The surface that this binder covers on CsoR, a copper-sensing transcriptional repressor from Actinomycetes, is mostly helical. It is rich in arginines, with a few acidic residues among them and a stretch of glycine, alanine and other nonpolar residues. The binder is a 94-residue minibinder. All structures and binding effects described here are computed predictions, and none has been measured.

Target sequence: MTPEALESERAQAQKRALNRLKRARGQLDAVIRAVEEGRRCSDIVTQLAAVNSALQRAGFSVISSTMRDCASNKEQTPEDVEAQFKELEKLFLSLS

Starting binder sequence: MSEEERRKRAKEVLERARPIAPYYDLNDPEDLFQLAGDIINLLQLDLFSDEAEELKERMAEIKDPSLVVGAILEVLQKIDPSMTPEEIFDYLFN

In silico complex, binder last:
């Protein structure tokens, strides 16, 4: 894989994460308006759960991009790799 | 529900969908199915429960992701029959 292809993959991953964040923001705006309009609680909670899921997907996209960066770093020791995976596991669990 | 109130709520569904629609990649099957799910939720928020259930049932049967946008547009046209599917598409994505 060429350096240009690697840079394109990173740009696409960043764009995907950003788009997922923007979609989650728009969905949250819809929930806020629904609360202001006095919609049923069950409808609001259902939509809020969808927003939460959208944020989790965005977070996983960011974590995935970080793992890709770590895997491409040639100056890593085994200790560095283990520490980075431990940090990523911690971040993954914080999104659950 | 009066026809006048229904038209107002249909417009609100489209207005809520428009700010998010450009951020779905229509060439990505996962984004297509996620878009359909998000439209289903907006329909329910504005009390179009029958149309939300219809789209949900259609999505459960779709095997070809290229059919997803068409299913969305057909259901959205049912809540706002004054627009063609092409007009709804242009409003959401252009």
């Amino acid at each position: 894989m060429t350096p240009e292809a690697l840079e394109s993959e990173r740009a696409q991953a960043q764009k995907r994460a950003l788009n997922r964040l923007k979609r989650a923001r728009g969905q949250l705006d819809a929930v806020i308006r629904a609360v202001e309009e006095g919609r049923r609680c069950s409808d609001i909670v259902t939509q809020l759960a969808a927003v939460n899921s959208a944020l989790q997907r965005a977070g996983f996209s960011v974590i995935s991009s970080t793992m890709r960066d770590c895997a491409s770093n040639k100056e890593q020791t085994p200790e560095d790799v283990e520490a980075q995976f431990k940090e990523l596991e911690k971040l993954f669990l914080s999104l659950s | 529900m009066s026809e006048e109130e229904r038209r107002k709520r249909a417009k609100e569904v489209l207005e809520r969908a428009r700010p998010i629609a450009p951020y779905y990649d229509l060439n990505d099957p996962e984004d297509l199915f996620q878009l359909a799910g998000d439209i289903i939720n907006l329909l329910q928020l504005d009390l179009f429960s029958d149309e939300a259930e219809e789209l949900k049932e259609r999505m459960a049967e779709i095997k070809d992701p290229s059919l997803v946008v068409g299913a969305i547009l057909e259901v959205l046209q049912k809540i706002d029959p004054s627009m063609t599917p092409e007009e709804i598409f242009d409003y959401l994505f252009n």

At the start, the binder meets the target through its first two helices and the loop between them. Each mutant is built on and compared with the working design, the best variant so far. Substitutions always refer to the binder.

Y24K replaces a loop tyrosine that rests against target R23. The mutant is predicted to be a far weaker binder and is set aside. No reliable bound arrangement emerges, plausibly because a ring suited to lying against arginine gives way to a repelling charge.

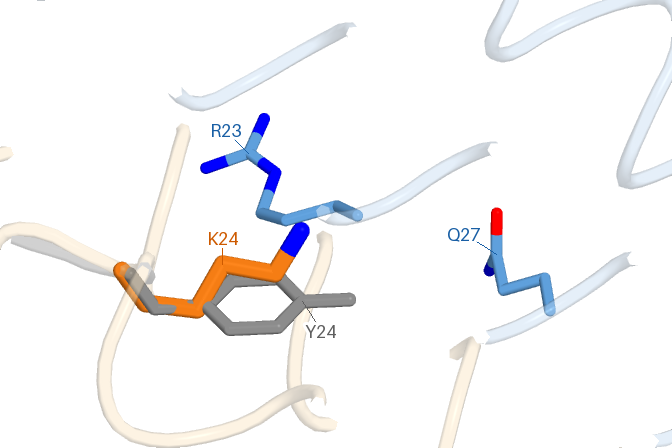
Y24K laid onto the earlier pose near target R23 and Q27, with the old side chain gray, the new one orange and target residues blue. In every panel, a dashed line is a polar contact in that particular model; the text goes by what most predictions agree on, which may be fewer bonds.

Y23V alters the neighboring tyrosine, which lies against target N19, K22 and R23 and shares a backbone hydrogen bond with that arginine. It underperforms severely in silico and is dropped. The binder can no longer be placed with confidence, and a short, branched valine probably cannot cover what the ring covers.

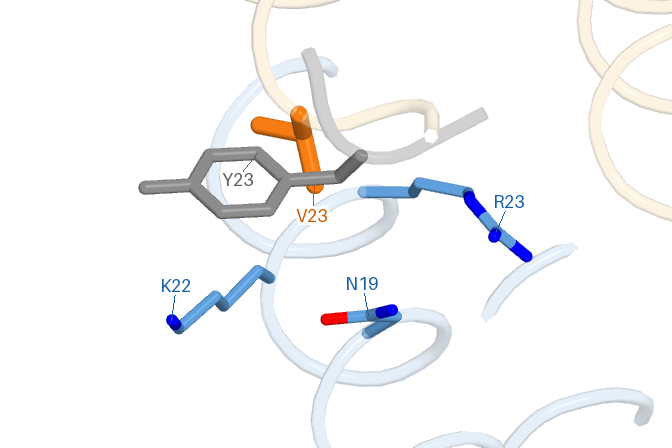
Y23V beside target N19, K22 and R23.

E30D+S49Y changes a helix 2 glutamate that pairs with target R57 and a helix 3 serine with no lasting contact. The pair is predicted to strengthen binding and becomes the working design. D30 gives up the salt bridge, while Y49 leans on target D43 and hydrogen-bonds to it. That added contact may outweigh the loss, though neither substitution is tested alone.

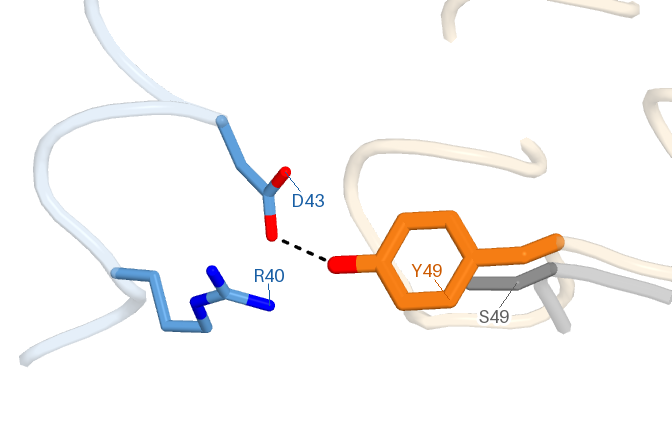
S49Y with target R40 and D43.

Y24R again removes the ring that lies against target R23. The predicted harm is large, and the tyrosine stays. As with lysine, no dependable complex results, suggesting that arginine's flat but positive head is a poor substitute for a ring beside another arginine.

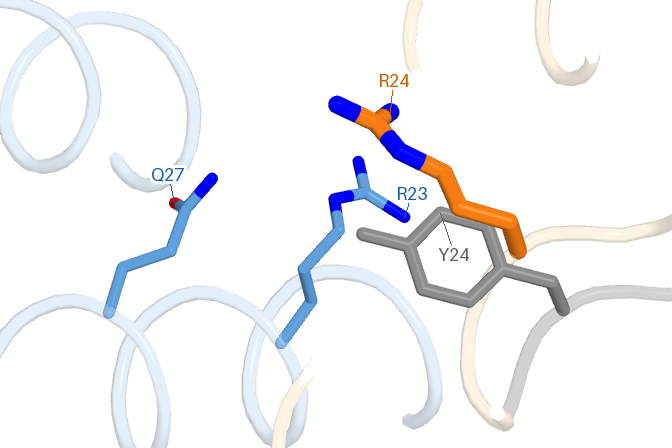
Y24R near target R23 and Q27.

R16E reverses a charge on helix 1, where the arginine contacts target A30 and pairs with E37 but also sits near the target's R33 and R39. The mutant outperforms the working design in silico and replaces it. E16 still touches A30 and now forms a salt bridge with R33, so the gain likely comes from turning repulsion into attraction.

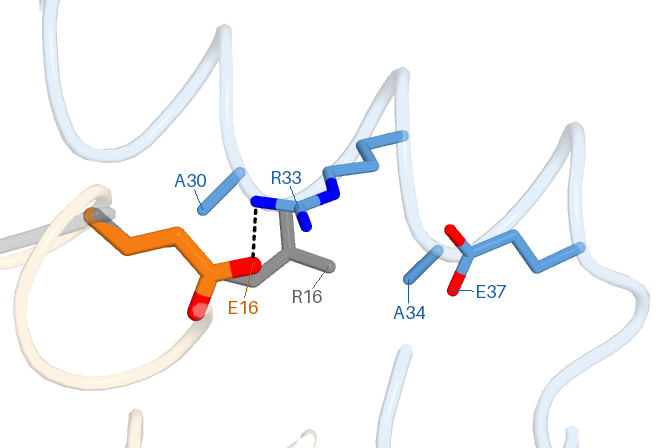
R16E among target A30, R33, A34 and E37.

Q34I+D46Y replaces two helix 2 residues, a glutamine that grazes target R23 and R57 and an aspartate paired with target R39. This mutant is expected to be a weaker binder and is not kept. I34 rests on R57 and Y46 on R39, but such neutral contacts may not repay the lost salt bridge.

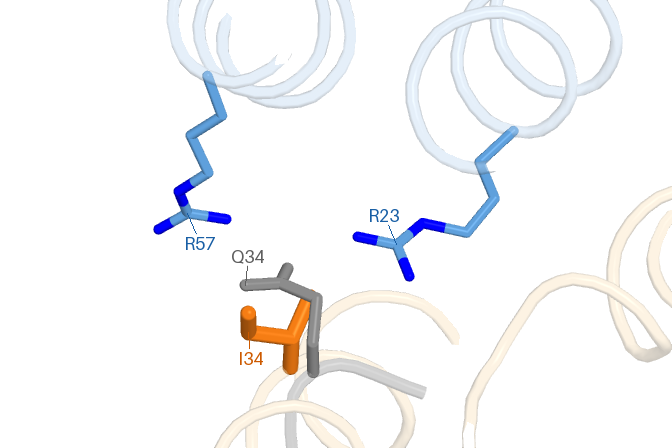
Q34I with target R23 and R57.

Y23K puts lysine in place of the ring spanning target N19, K22 and R23. Binding is predicted to weaken sharply, so the substitution is discarded. No trustworthy pose is found. Loss of the ring is a likely cause, as with valine, perhaps aggravated by a positive charge among basic neighbors.

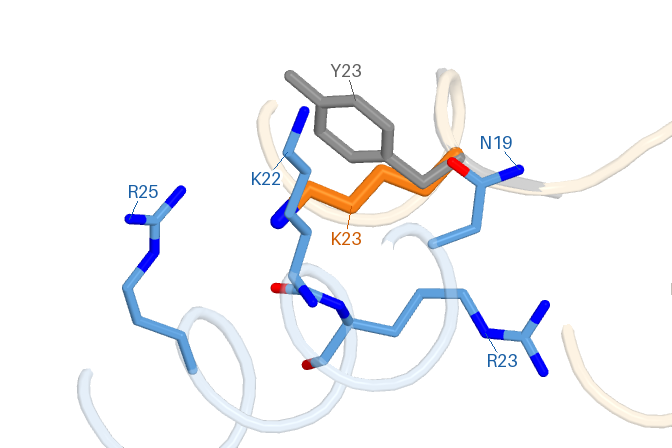
Y23K laid onto the earlier pose, with target N19, K22, R23 and R25.

E12D+D38N shortens a helix 1 glutamate that bridges target R33 and R39, and neutralizes a helix 2 aspartate hydrogen-bonded to target Q27. It underperforms in silico and is left behind. D12 keeps only the R33 bridge, N38 touches Q27 without the hydrogen bond, and binder Y23 loses its backbone bond. Any of these polar losses could contribute.

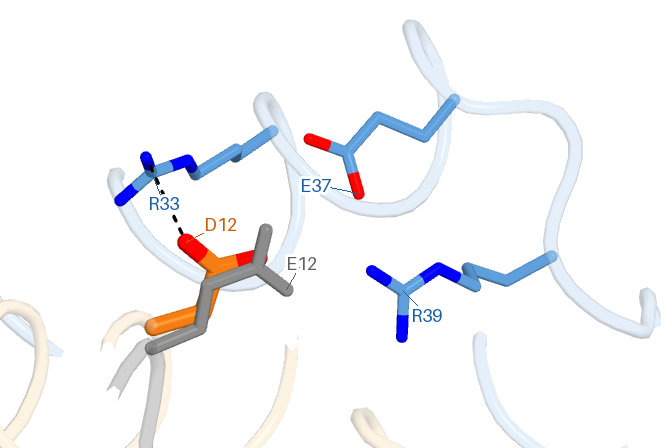
E12D near target R33, E37 and R39.

N41Y enlarges a helix 2 residue that, in the working design, only skims target T46, Q47 and A50. The substitution is predicted to be harmful and is not adopted. The ring settles on T46 and A50, and polar contacts appear elsewhere, but binder L45 loses its backbone hydrogen bond with target R39. The extra bulk may shift the helix from a better fit.

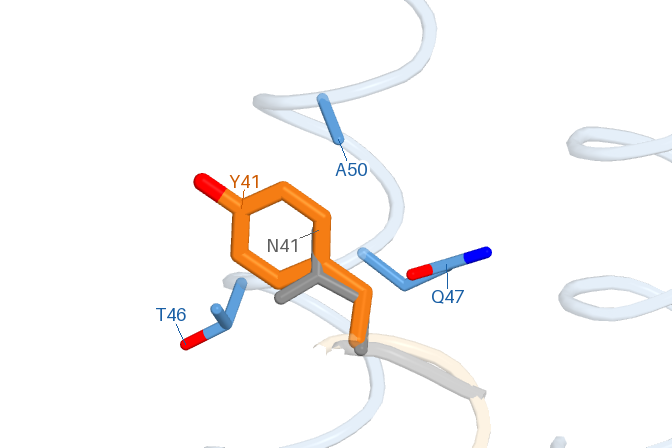
N41Y facing target T46, Q47 and A50.

L45Q exchanges the helix 2 leucine that nestles among target A30, A34, D43 and I44. The mutant is expected to bind far more weakly, and leucine is retained. Its bound position is uncertain, probably because a polar amide is costly to bury in this largely nonpolar patch.

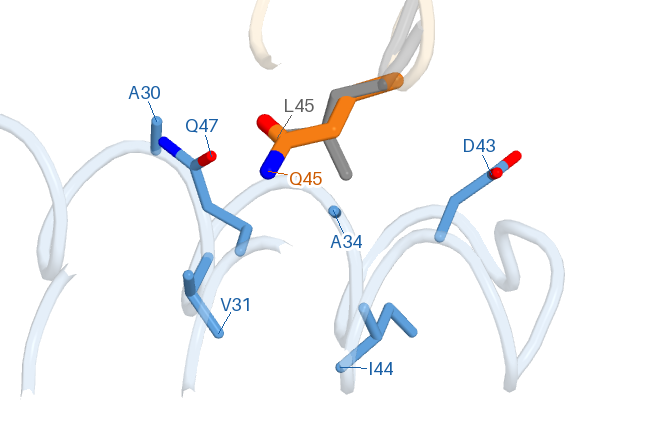
L45Q laid onto the earlier pose amid target A30, V31, A34, D43, I44 and Q47.

Q44E adds a negative charge on helix 2, where glutamine brushes target D43 and T46. It is predicted to be harmless but no help, leaving the working design unchanged. E44 makes only glancing contact with D43, which suggests a peripheral position.

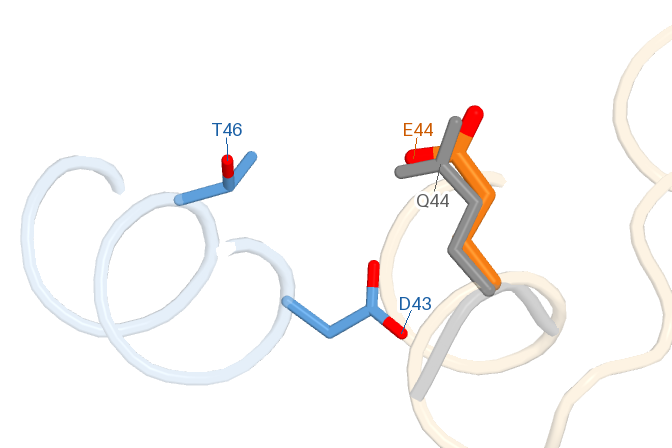
Q44E beside target D43 and T46.

E16W+Y23W places tryptophan at two sites, one touching target A30 and R33, the other covering target N19, K22 and R23. Together they are predicted to weaken binding, and neither is kept. W16 spreads over target D29, A30 and R33 without a salt bridge, while W23 keeps the tyrosine's neighbors but not its backbone hydrogen bond. Larger rings apparently fail to make up for the polar interactions.

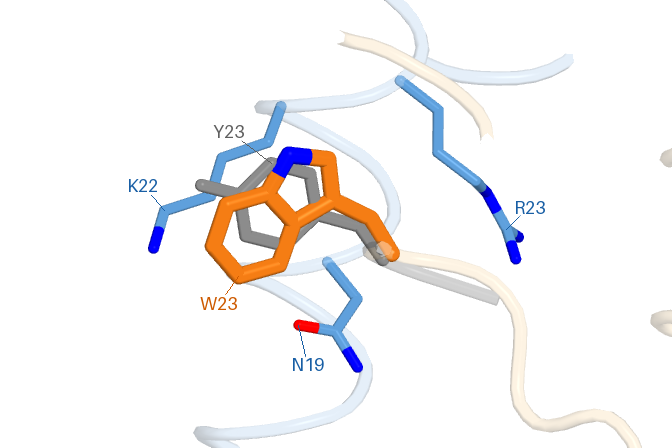
Y23W with target N19, K22 and R23.

L47G strips the side chain from a loop residue after helix 2 that scarcely reaches target D43. The mutant outperforms in silico and becomes the working design. G47 only grazes target R39, while binder E15 gains a salt bridge with target R33. The local contacts do not explain the gain, although glycine may let the loop relax.

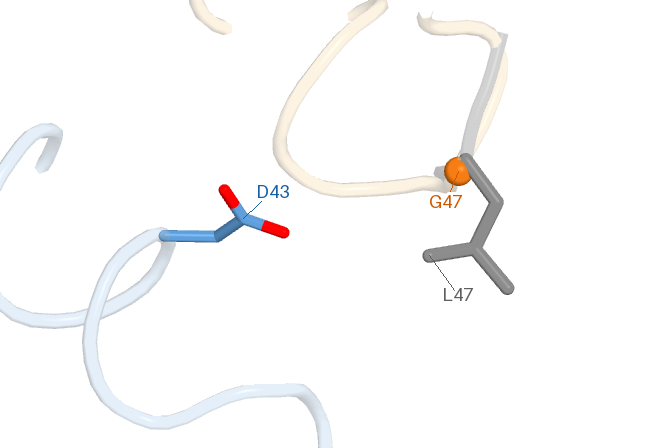
L47G near target D43.

E16D shortens the acid that touches target A30 and pairs with R33. Predicted binding is about the same, so glutamate stays. Aspartate preserves both contacts, suggesting that charge matters more here than length.

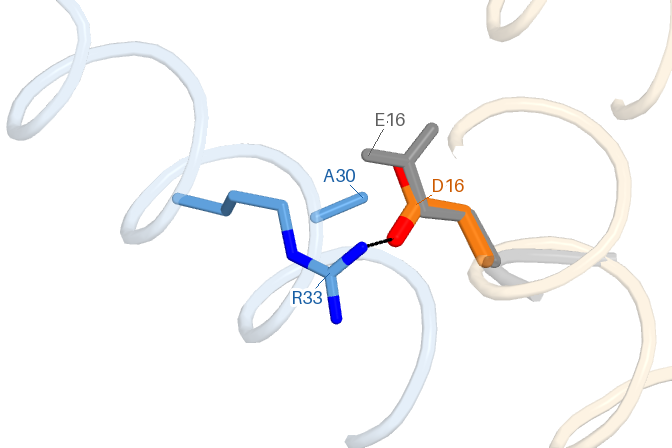
E16D with target A30 and R33.

Q44R brings a positive charge to the glutamine site that lightly touches target D43 and T46. The mutant performs on a par with the working design in silico and is not carried forward. R44 pairs with D43 but also approaches target R40, so attraction and repulsion may cancel, or the position may simply matter little.

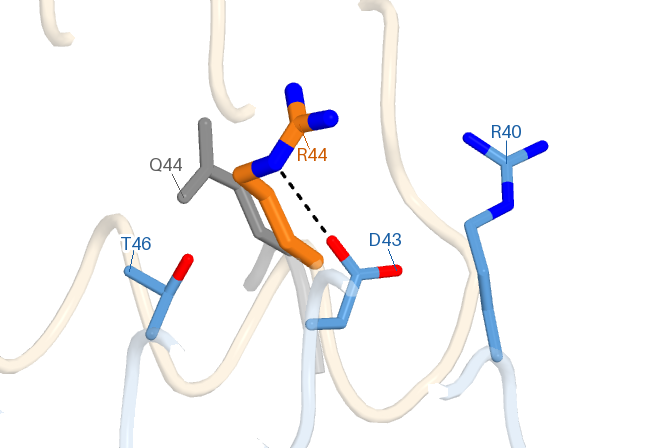
Q44R among target R40, D43 and T46.

P19G+Q34E changes a helix 1 proline with no persistent contact and the glutamine at the fringe of target R23 and R57. The combination is predicted to be helpful and enters the working design. E34 forms salt bridges with target R20, R23 and R57, whereas G19 merely brushes target K22 and G26. An acid within an arginine cluster is an appealing explanation, but removing the proline could also contribute.

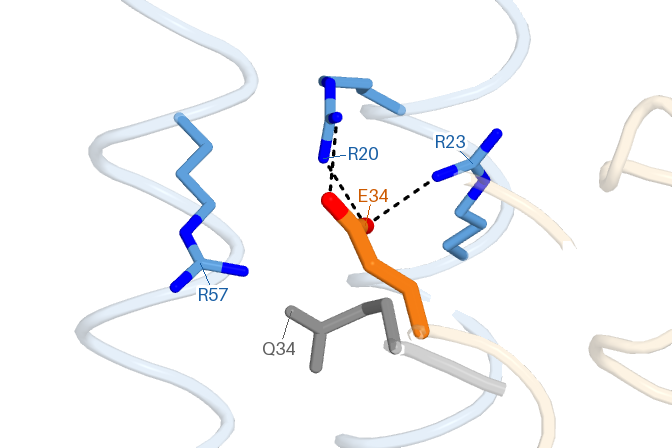
Q34E with target R20, R23 and R57.

I20N+D38A replaces a helix 1 isoleucine lying on target R23 and G26, along with an aspartate that now hardly meets target Q27. A weaker binder is expected, and both substitutions are dropped. N20 makes only faint contacts, A38 remains marginal, and binder K8 and E15 lose their salt bridges. Poorer nonpolar cover over the target's glycine may be responsible, though the removed acid cannot be excluded.

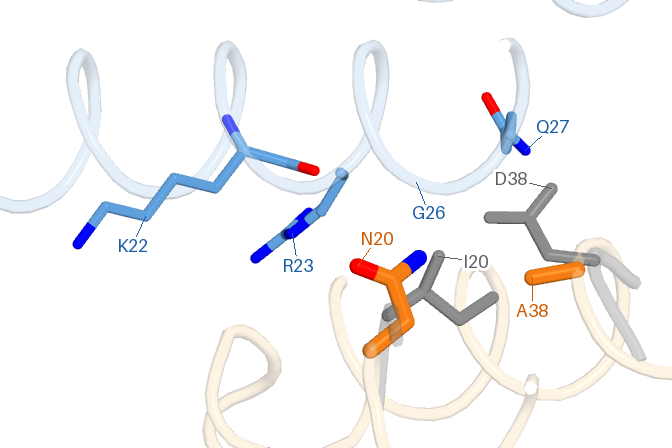
I20N+D38A near target K22, R23, G26 and Q27.

E16D is now made in the design carrying G19 and E34, where the glutamate still meets target A30 and R33. The substitution is predicted to be neutral, and the working design stands. Both contacts again survive, consistent with either acid being able to reach R33.

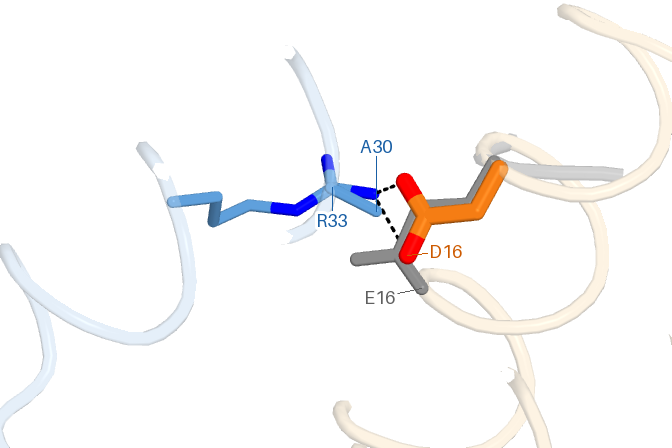
E16D beside target A30 and R33.

K8H+Y23E alters a helix 1 lysine paired with target E37 and the loop tyrosine resting on target N19 and K22. It underperforms by a wide margin in silico and is rejected. H8 loses the salt bridge, while E23 touches target K22 and R23 and keeps the backbone bond, but leaves N19 and forms no salt bridge. Loss of the ring would fit the other results at this position, although the effect of K8H is not separated.

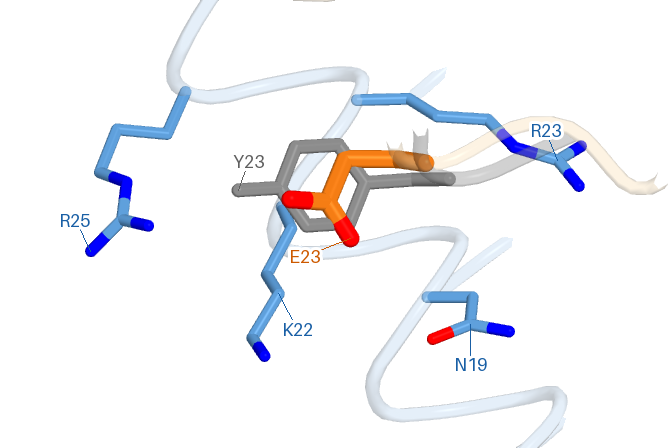
Y23E with target N19, K22, R23 and R25.

The best design overall carries R16E+P19G+E30D+Q34E+L47G+S49Y. Its interface is modelled with confidence, and it is expected to be a far stronger binder than the start.

Final binder sequence: MSEEERRKRAKEVLEEARGIAPYYDLNDPDDLFELAGDIINLLQLDGFYDEAEELKERMAEIKDPSLVVGAILEVLQKIDPSMTPEEIFDYLFN

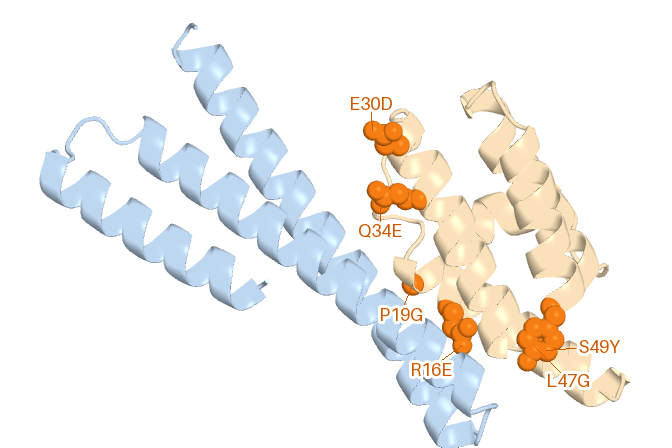
The whole final complex, with the target pale blue, the binder pale orange and side chains that differ from the start as orange spheres.

Against this surface, the predictions favor aromatic and nonpolar anchors surrounded by well-placed acids. The anchors are the binder's Y23 and Y24, lying against the target's N19, K22 and R23, and its L45, seated among target A30, A34 and I44. Binder position 16 favors an acid of either length facing target R33, and position 47 favors glycine over leucine. With support only from paired substitutions, the predictions also favor binder E34 in the arginine cluster, Y49 against target D43, I20 over target G26 and D46 beside target R39.

Binder position 44 accepts either charge without predicted benefit, so an acid seems to help only where it has a basic partner. The changes to avoid, by these predictions, are positive side chains at binder positions 16, 23 and 24, loss of either loop ring, a polar residue in place of L45, and a bulky ring at position 41.